Client: The target is the copper chaperone PCu(A)C from Melioribacter: MKRILLLTIFLPLLINAQQSKLKIESAWARPAASGHNSALYMTISNTGDSEDTLYAAKSAAAQIVEIHETYKAGDDMMGMREVDHVEIAPESSVSFKPGGHHIMLIGATIDLKAGDTIKVDLFFRKNGKLTVEATVKSF

The starting nanobody, numbered sequentially along its chain, is: QVQLQESGGGLVQPGGSLRLSCAASGSSIILDYMGWYRQPPGKQREWVATISRGGKPKYADSVKGRFAISRDNAKNTVYLQMNDLKPEDTAVYYCNAFFGDAESWGQGTQVTVSS

The two are predicted to dock like this:
């Protein structure tokens, strides 16, 4: 007598609808010795039909992580300052680049050498947490 | 261009207080951030506190509630009031400042908390 064992495969439902609307590309960070400061740059694209908002960032690679913007401080001088958030309009993108927005990494916890990869968690009001891997490289 | 000079370090007993100062020279621009880092004996430099141009302070967990950072923008000077000092606060304390992507470090001032 052959007993047929019916194996029921329980496949978990994966819901990625919110994360599939934001795309983070070209993430990179400046080199820095431990205890020094670095910056993260990237492009955040929103292909969805509603606005999203970046309101926080965290990383084990730095003691403090802040969202910054660049501003003109004088004729030939550019300063930077913390902002509370960055809005990502529907069907648009925001470029975090030198001279614009960036993620400031204050007090690196390890040496950040060219070729290394660091993880940075970005927090969005609608998409929640997105983790990016940034390549450390000289610009 | 920007030069930083720390002062106010010294020898103090546990539970004592010290006030560090750091003056920036070589620029009339109010710096975006000023802060304090420390390097304990035989350890890597670690962040202590940062204060923005607008006076918003942030602290490492190990010093929160005991240390207070402040700044005088007219003098481009940052201060660190250190209260309830502990032996583990023994370190060389470094001033740091930045404006845009330009960063400067001081030469350091020794703080020794002797039991």
């Amino acid at each position: 007598m052959k007993r047929i064992l019916l194996l029921t495969i329980f496949l978990p439902l994966l819901i990625n609808a919110q994360q599939s609307k934001l795309k983070i590309e070209s993430a990179w960070a400046r080199p820095a010795a431990s205890g020094h400061n670095s910056a993260l740059y990237m492009t955040i694209s929103n292909t969805g039909d509603s606005e999203d908002t970046l309101y926080a960032a965290k990383s084990a690679a730095a003691q403090i992580v802040e969202i910054h913007e660049t501003y003109k401080a004088g004729d030939d001088m550019m300063g930077m300052r913390e902002v509370d958030h960055v809005e990502i309009a529907p069907e648009s993108s925001v470029s975090f680049k030198p001279g614009g927005h960036h993620i400031m990494l204050i007090g690196a916890t390890i040496d950040l050498k060219a070729g290394d990869t660091i993880k940075v968690d970005l927090f969005f009001r609608k998409n929640g947490k997105l983790t990016v891997e940034a390549t450390v490289k000289s610009f | 261009q920007v030069q930083l000079q720390e002062s106010g370090g010294g020898l103090v007993q546990p539970g004592g207080s010290l006030r560090l100062s750091c003056a920036a020279s070589g620029s009339s621009i109010i710096l975006d951030y000023m802060g304090w880092y420390r390097q304990p004996p035989g350890k890597q430099r670690e962040w202590v506190a940062t204060i923005s141009r607008g006076g918003k302070p942030k602290y490492a967990d190990s010093v929160k509630g005991r240390f207070a950072i402040s700044r005088d923008n007219a003098k481009n000077t940052v201060y660190l009031q250190m209260n309830d000092l502990k032996p583990e606060d023994t370190a060389v304390y470094y001033c740091n400042a930045f404006f845009g992507d330009a960063e400067s470090w001081g030469q350091g001032t020794q703080v020794t908390v002797s039991s």

Consultant: The structures and outcomes discussed here are a model's predictions, plausible but unverified by measurement.

Client: The binder's Asp32, in CDR1, hydrogen-bonds to the target's Tyr71 and Met80 backbone and rests against Gly79 and Met80. Will Asp32Tyr let it engage more strongly?

Consultant: No, far less strongly, the model predicts. No reliable pose emerges, perhaps because the ring is too bulky here.

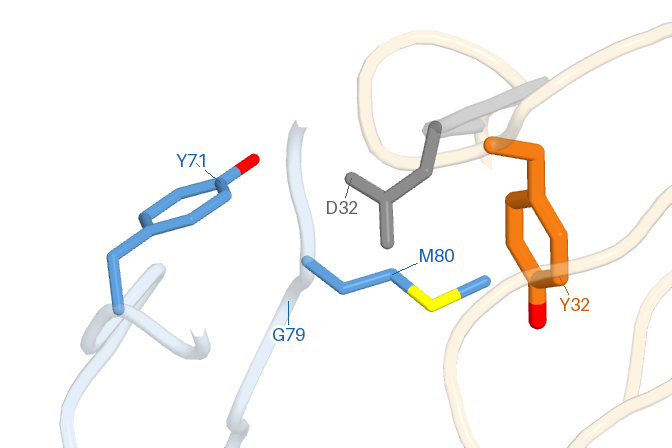
Asp32Tyr overlaid on the parent pose near target Tyr71, Gly79 and Met80, with the old side chain gray, the new orange and the target blue. These views use one predicted model apiece and draw its polar contacts as dashes; the description keeps to bonds found in a majority of the models.

Client: In CDR2, Lys56 forms a salt bridge with target Glu82; in CDR3, Gly100 grazes target Met78, Gly79 and Met80. Do Lys56Arg and Gly100Asn together improve or spoil binding?

Consultant: They tend to spoil predicted binding, leaving the placement uncertain. Arginine keeps the charge and asparagine adds bulk, but either could be responsible.

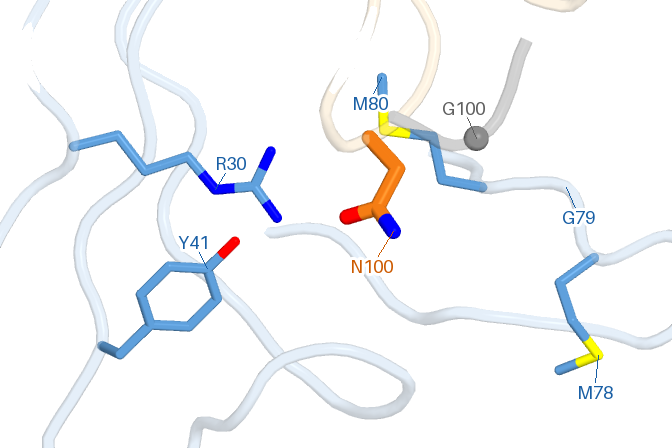
Gly100Asn overlaid on the parent pose near target Met78, Gly79 and Met80.

Client: CDR2's Lys58 lies against target Ile64 and pairs with Glu66 and Glu82, while CDR3's Asn96 brushes target Asn37. How does Lys58Glu with Asn96Ser alter recognition?

Consultant: Predicted recognition worsens sharply, with no dependable pose. Repulsion from the two target glutamates is plausible, though Asn96Ser may contribute.

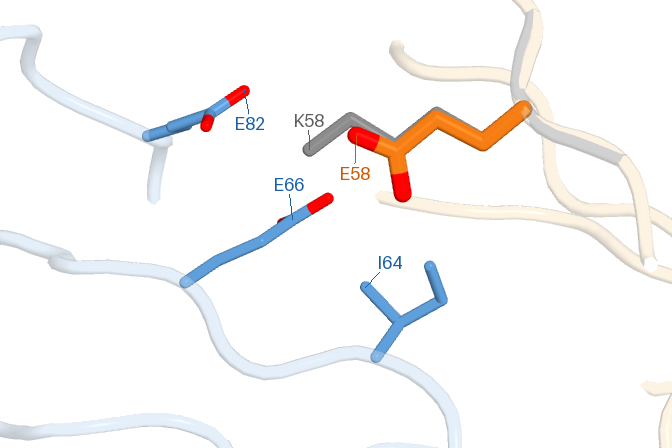
Lys58Glu overlaid on the parent pose near target Ile64, Glu66 and Glu82.

Client: CDR1's Tyr33 hydrogen-bonds to target Glu66 and His68 and leans on that histidine. Tyr33Asn would impair recognition. True?

Consultant: True, severely, in the prediction. The binder finds no convincing position. Asparagine can hydrogen-bond, but probably lacks the reach and flat surface of tyrosine.

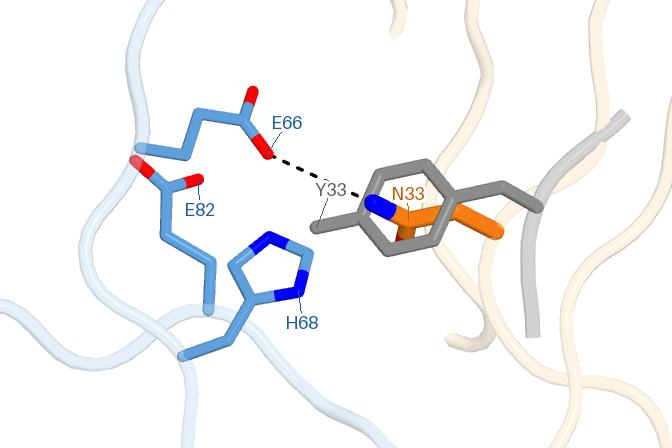
Tyr33Asn beside target Glu66, His68 and Glu82.

Client: Will Tyr33Asp, replacing the same contacts with Glu66 and His68, strengthen engagement?

Consultant: No, expected engagement is much weaker, and the pose is unresolved. Aspartate is also short, and its charge would sit near two target glutamates.

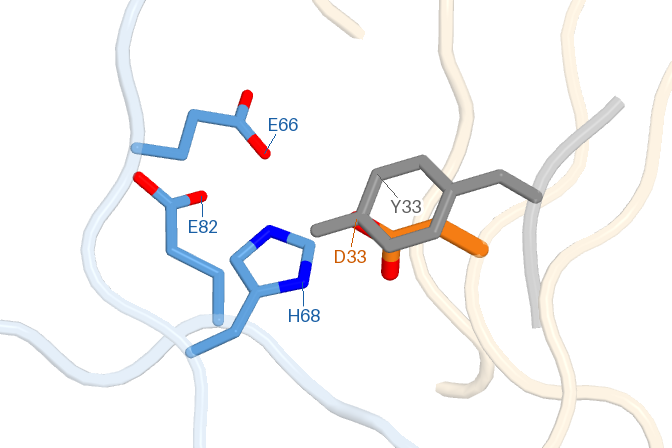
Tyr33Asp beside target Glu66, His68 and Glu82.

Client: Phe99, in CDR3, nestles against target Ala73, Met77, Met78 and Gly79. Does Phe99Tyr help or harm binding?

Consultant: It harms modelled binding greatly, giving no trustworthy pose. With this parent sequence, the added hydroxyl may fit poorly against that largely nonpolar patch.

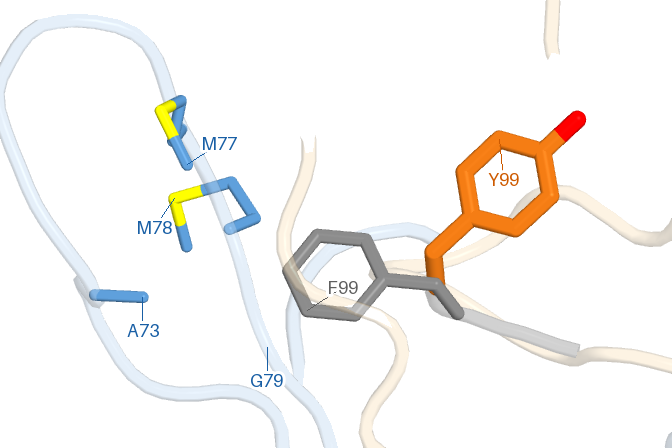
Phe99Tyr beside target Ala73, Met77, Met78 and Gly79.

Client: In CDR2, Thr50 just reaches target Ile106, and Arg53 hydrogen-bonds to target Tyr71. What do Thr50Ile and Arg53Phe do to recognition?

Consultant: It becomes far worse in the model, with no clear docking. Phenylalanine cannot supply arginine's hydrogen bond, but the two changes cannot be separated.

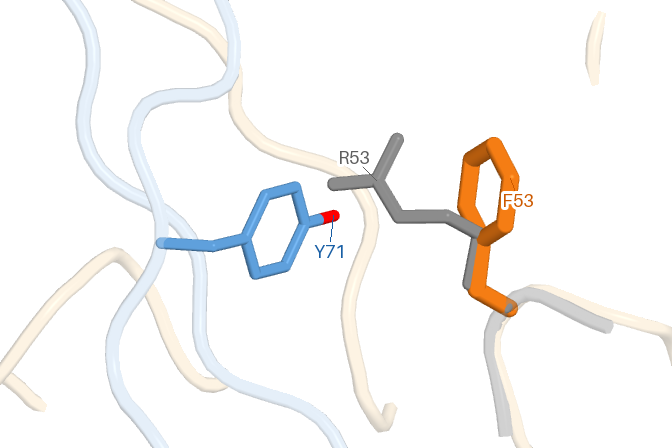
Arg53Phe beside target Tyr71.

Client: Asp32 bonds to target Tyr71 and Met80, and Tyr33 to Glu66 and His68. Asp32Ile with Tyr33Phe would impair recognition. True?

Consultant: True, the predicted loss is large, and no firm pose remains. Both side chains lose their hydrogen-bonding groups, and isoleucine adds branched bulk; any of this could matter.

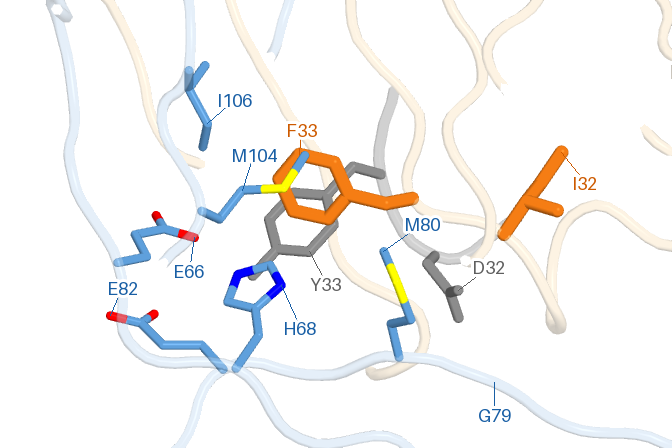
Asp32Ile and Tyr33Phe near target Glu66, His68, Gly79 and Met80.

Client: CDR3's Phe98 presses against target Met80 and Met104. Will Phe98Val give a stronger hold?

Consultant: No, a weaker one is predicted, without a reliable placement. Valine is hydrophobic but probably too short to reach the methionines well.

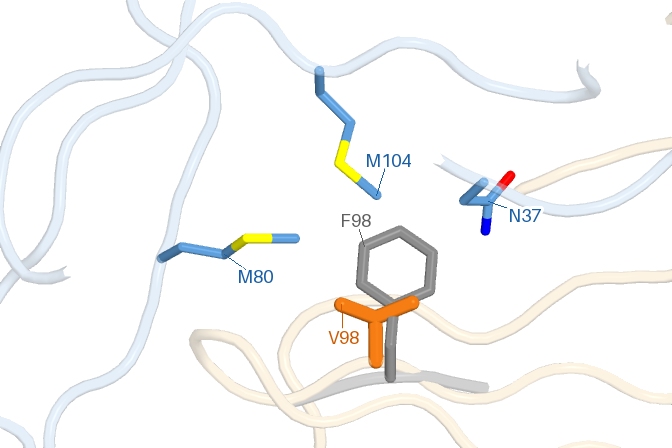
Phe98Val beside target Asn37, Met80 and Met104.

Client: Does Phe98Ser, at that methionine contact, improve or spoil binding when paired with Asp101Gly, where CDR3 skims target Arg30?

Consultant: The pair spoils computed binding badly, and the pose is uncertain. Small, polar serine probably leaves the methionines uncovered, though glycine could also loosen the loop.

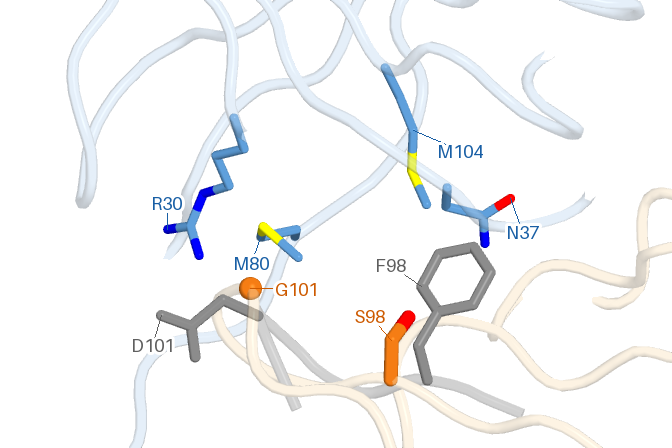
Phe98Ser and Asp101Gly near target Arg30, Asn37, Met80 and Met104.

Client: How is recognition affected by Thr50Gly, at the light contact with target Ile106, plus Lys56Thr, at the salt bridge to Glu82?

Consultant: Predicted recognition worsens greatly, with no credible pose. Threonine removes a charge and glycine may destabilise the binder's strand, but neither is tested alone.

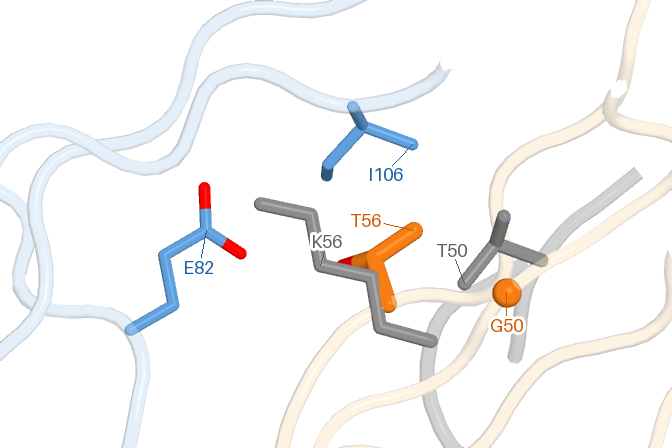
Thr50Gly and Lys56Thr near target Glu82 and Ile106.

Client: Phe98Met replaces the ring lying on target Met80 and Met104. It would impair recognition. True?

Consultant: Not true; predicted recognition improves greatly. Met98 keeps both contacts, and its flexible chain may fit them better than a rigid ring. Elsewhere, framework Tyr37 gains packing against target Asn37, while Gln44 loses its hydrogen bond to target Ser34 and Lys58 leaves Ile64. This design becomes the parent sequence.

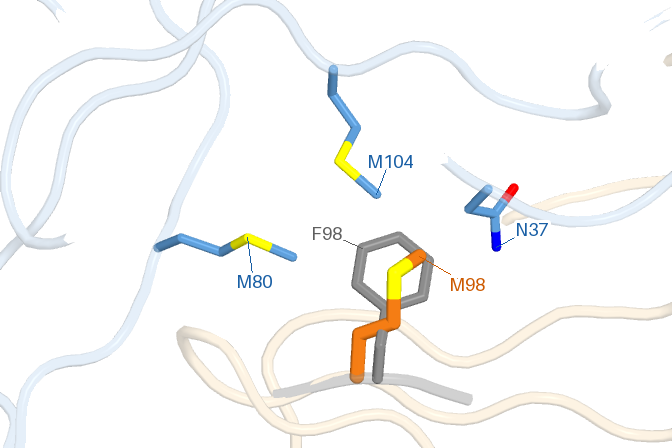
Phe98Met beside target Asn37, Met80 and Met104.

Client: With Met98 present, Asp32 touches target Tyr71, Gly79 and Met80 and keeps both hydrogen bonds. Will Asp32Tyr strengthen engagement now?

Consultant: No, it is predicted to be much weaker. Tyr32 finds no stable contact. Binder Leu31 replaces Ile29 against target Met77 and Arg53 settles against Tyr71, but Tyr33 loses its bond to His68 and Phe99 leaves Ala73. The ring seems to displace the loop without gaining a hold itself.

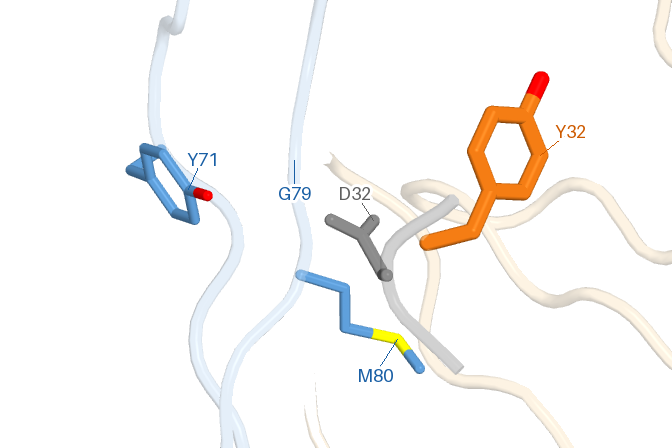
Asp32Tyr beside target Tyr71, Gly79 and Met80.

Client: Does Asp32Ser with Phe99Tyr improve or spoil binding? Asp32 has those same partners, and Phe99 covers target Ala73 and Met77 through Gly79.

Consultant: It tends to improve predicted binding, so both changes join Met98 in the parent sequence. Ser32 only brushes target Met80, and Tyr99 only brushes Met78 and Met80. Binder Leu31, however, now lies against Ala73 and Met77 and forms a backbone-to-backbone hydrogen bond with Met80. Lost are Ile29's contact with Met77, Tyr33's bond to His68 and Lys56's salt bridge.

The smaller serine may let CDR1 resettle, with Leu31 taking over part of Phe99's patch. That could explain why tyrosine is now tolerated at 99, although Met98 is also new since its earlier test. Neither change can be credited alone.

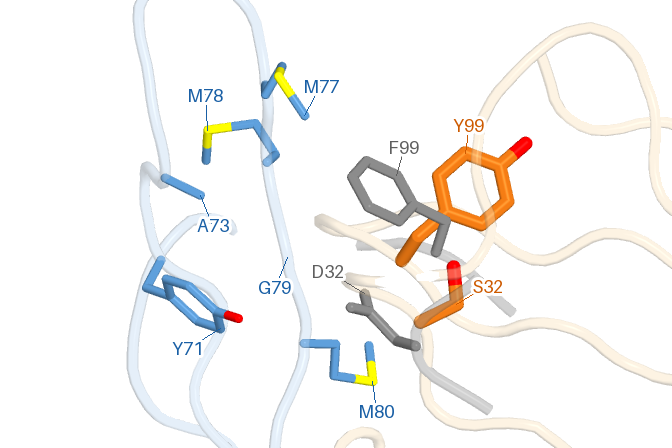
Asp32Ser and Phe99Tyr near target Tyr71, Ala73, Met77, Met78, Gly79 and Met80.

Client: Binder Met98 now touches target Met80, Met104 and Ile106. How does Met98Leu alter recognition?

Consultant: Predicted recognition is essentially unchanged, so Met98 stays. Leucine gives up Ile106 but reaches both methionines, suggesting that a similarly sized hydrophobic chain serves about as well.

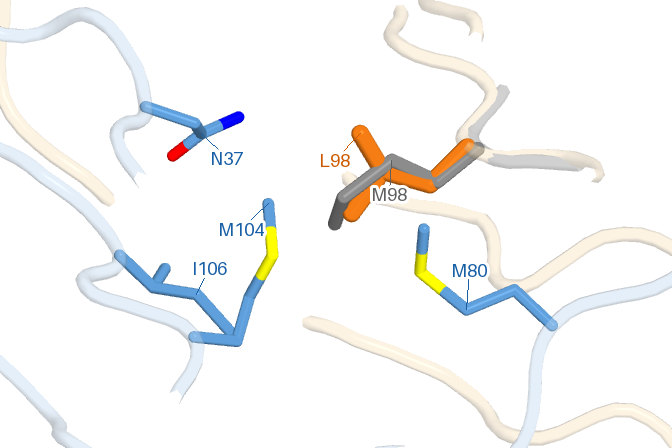
Met98Leu beside target Asn37, Met80, Met104 and Ile106.

Client: The backbone of binder Gly100 hydrogen-bonds to target Thr70 and to the Met78 backbone. Gly100Pro would impair recognition. True?

Consultant: True, in the model. Proline rests against Thr70, Met78 and Gly79, but both hydrogen bonds disappear, probably because it lacks an amide hydrogen and restricts the backbone. Binder Leu31 also loses its bond to Met80, and Asp101 its bond to Thr70, while Met98 trades Met104 for Asn37. Gly100 stays.

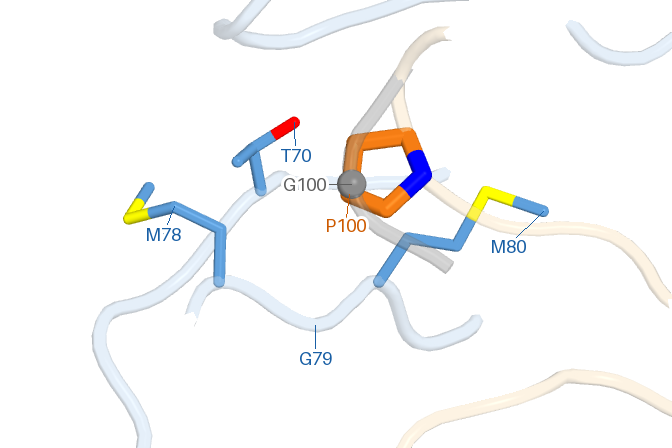
Gly100Pro beside target Thr70, Met78, Gly79 and Met80.

Client: Which design is best overall?

Consultant: The one carrying Asp32Ser, Phe98Met and Phe99Tyr, which has a confidently modelled interface and is predicted to bind far better than the start: QVQLQESGGGLVQPGGSLRLSCAASGSSIILSYMGWYRQPPGKQREWVATISRGGKPKYADSVKGRFAISRDNAKNTVYLQMNDLKPEDTAVYYCNAMYGDAESWGQGTQVTVSS

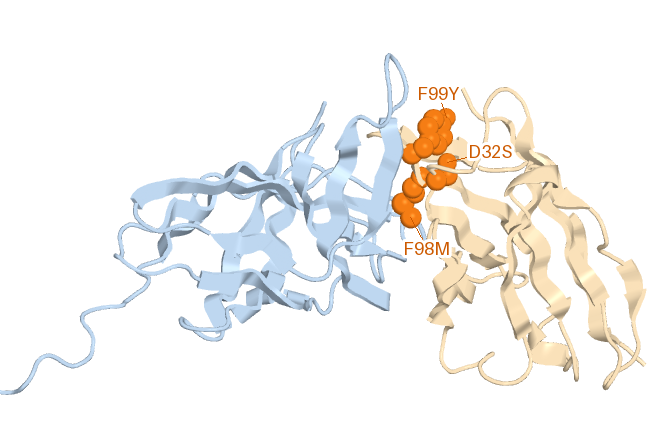
The final complex, with the target pale blue, the binder pale orange and the changed side chains as orange spheres.

Client: What does this target want from a binder?

Consultant: The predictions favor a medium-sized, nonaromatic hydrophobic side chain at binder position 98, methionine or leucine, against target Met80 and Met104. They favor backbone hydrogen bonds from Leu31 to target Met80 and from Gly100 to Thr70 and Met78, with Leu31 also covering Ala73 and Met77. Small serine at 32 and tyrosine at 99 are supported only as a pair alongside Met98.

On the polar side, they favor keeping Tyr33 against target Glu66 and His68 and a positive Lys58 near Glu66 and Glu82. Arg53 bonds to target Tyr71 and Asp101 to Thr70, while Tyr37 and Glu103 bond to Asn37, and framework Trp47 covers Gln63, Ile64 and Ile106, though none of these is tested alone.

The predictions disfavor tyrosine at 32, short polar residues at 33, valine at 98 and proline at 100. From paired changes, they also caution against an acid at 58 or serine at 98.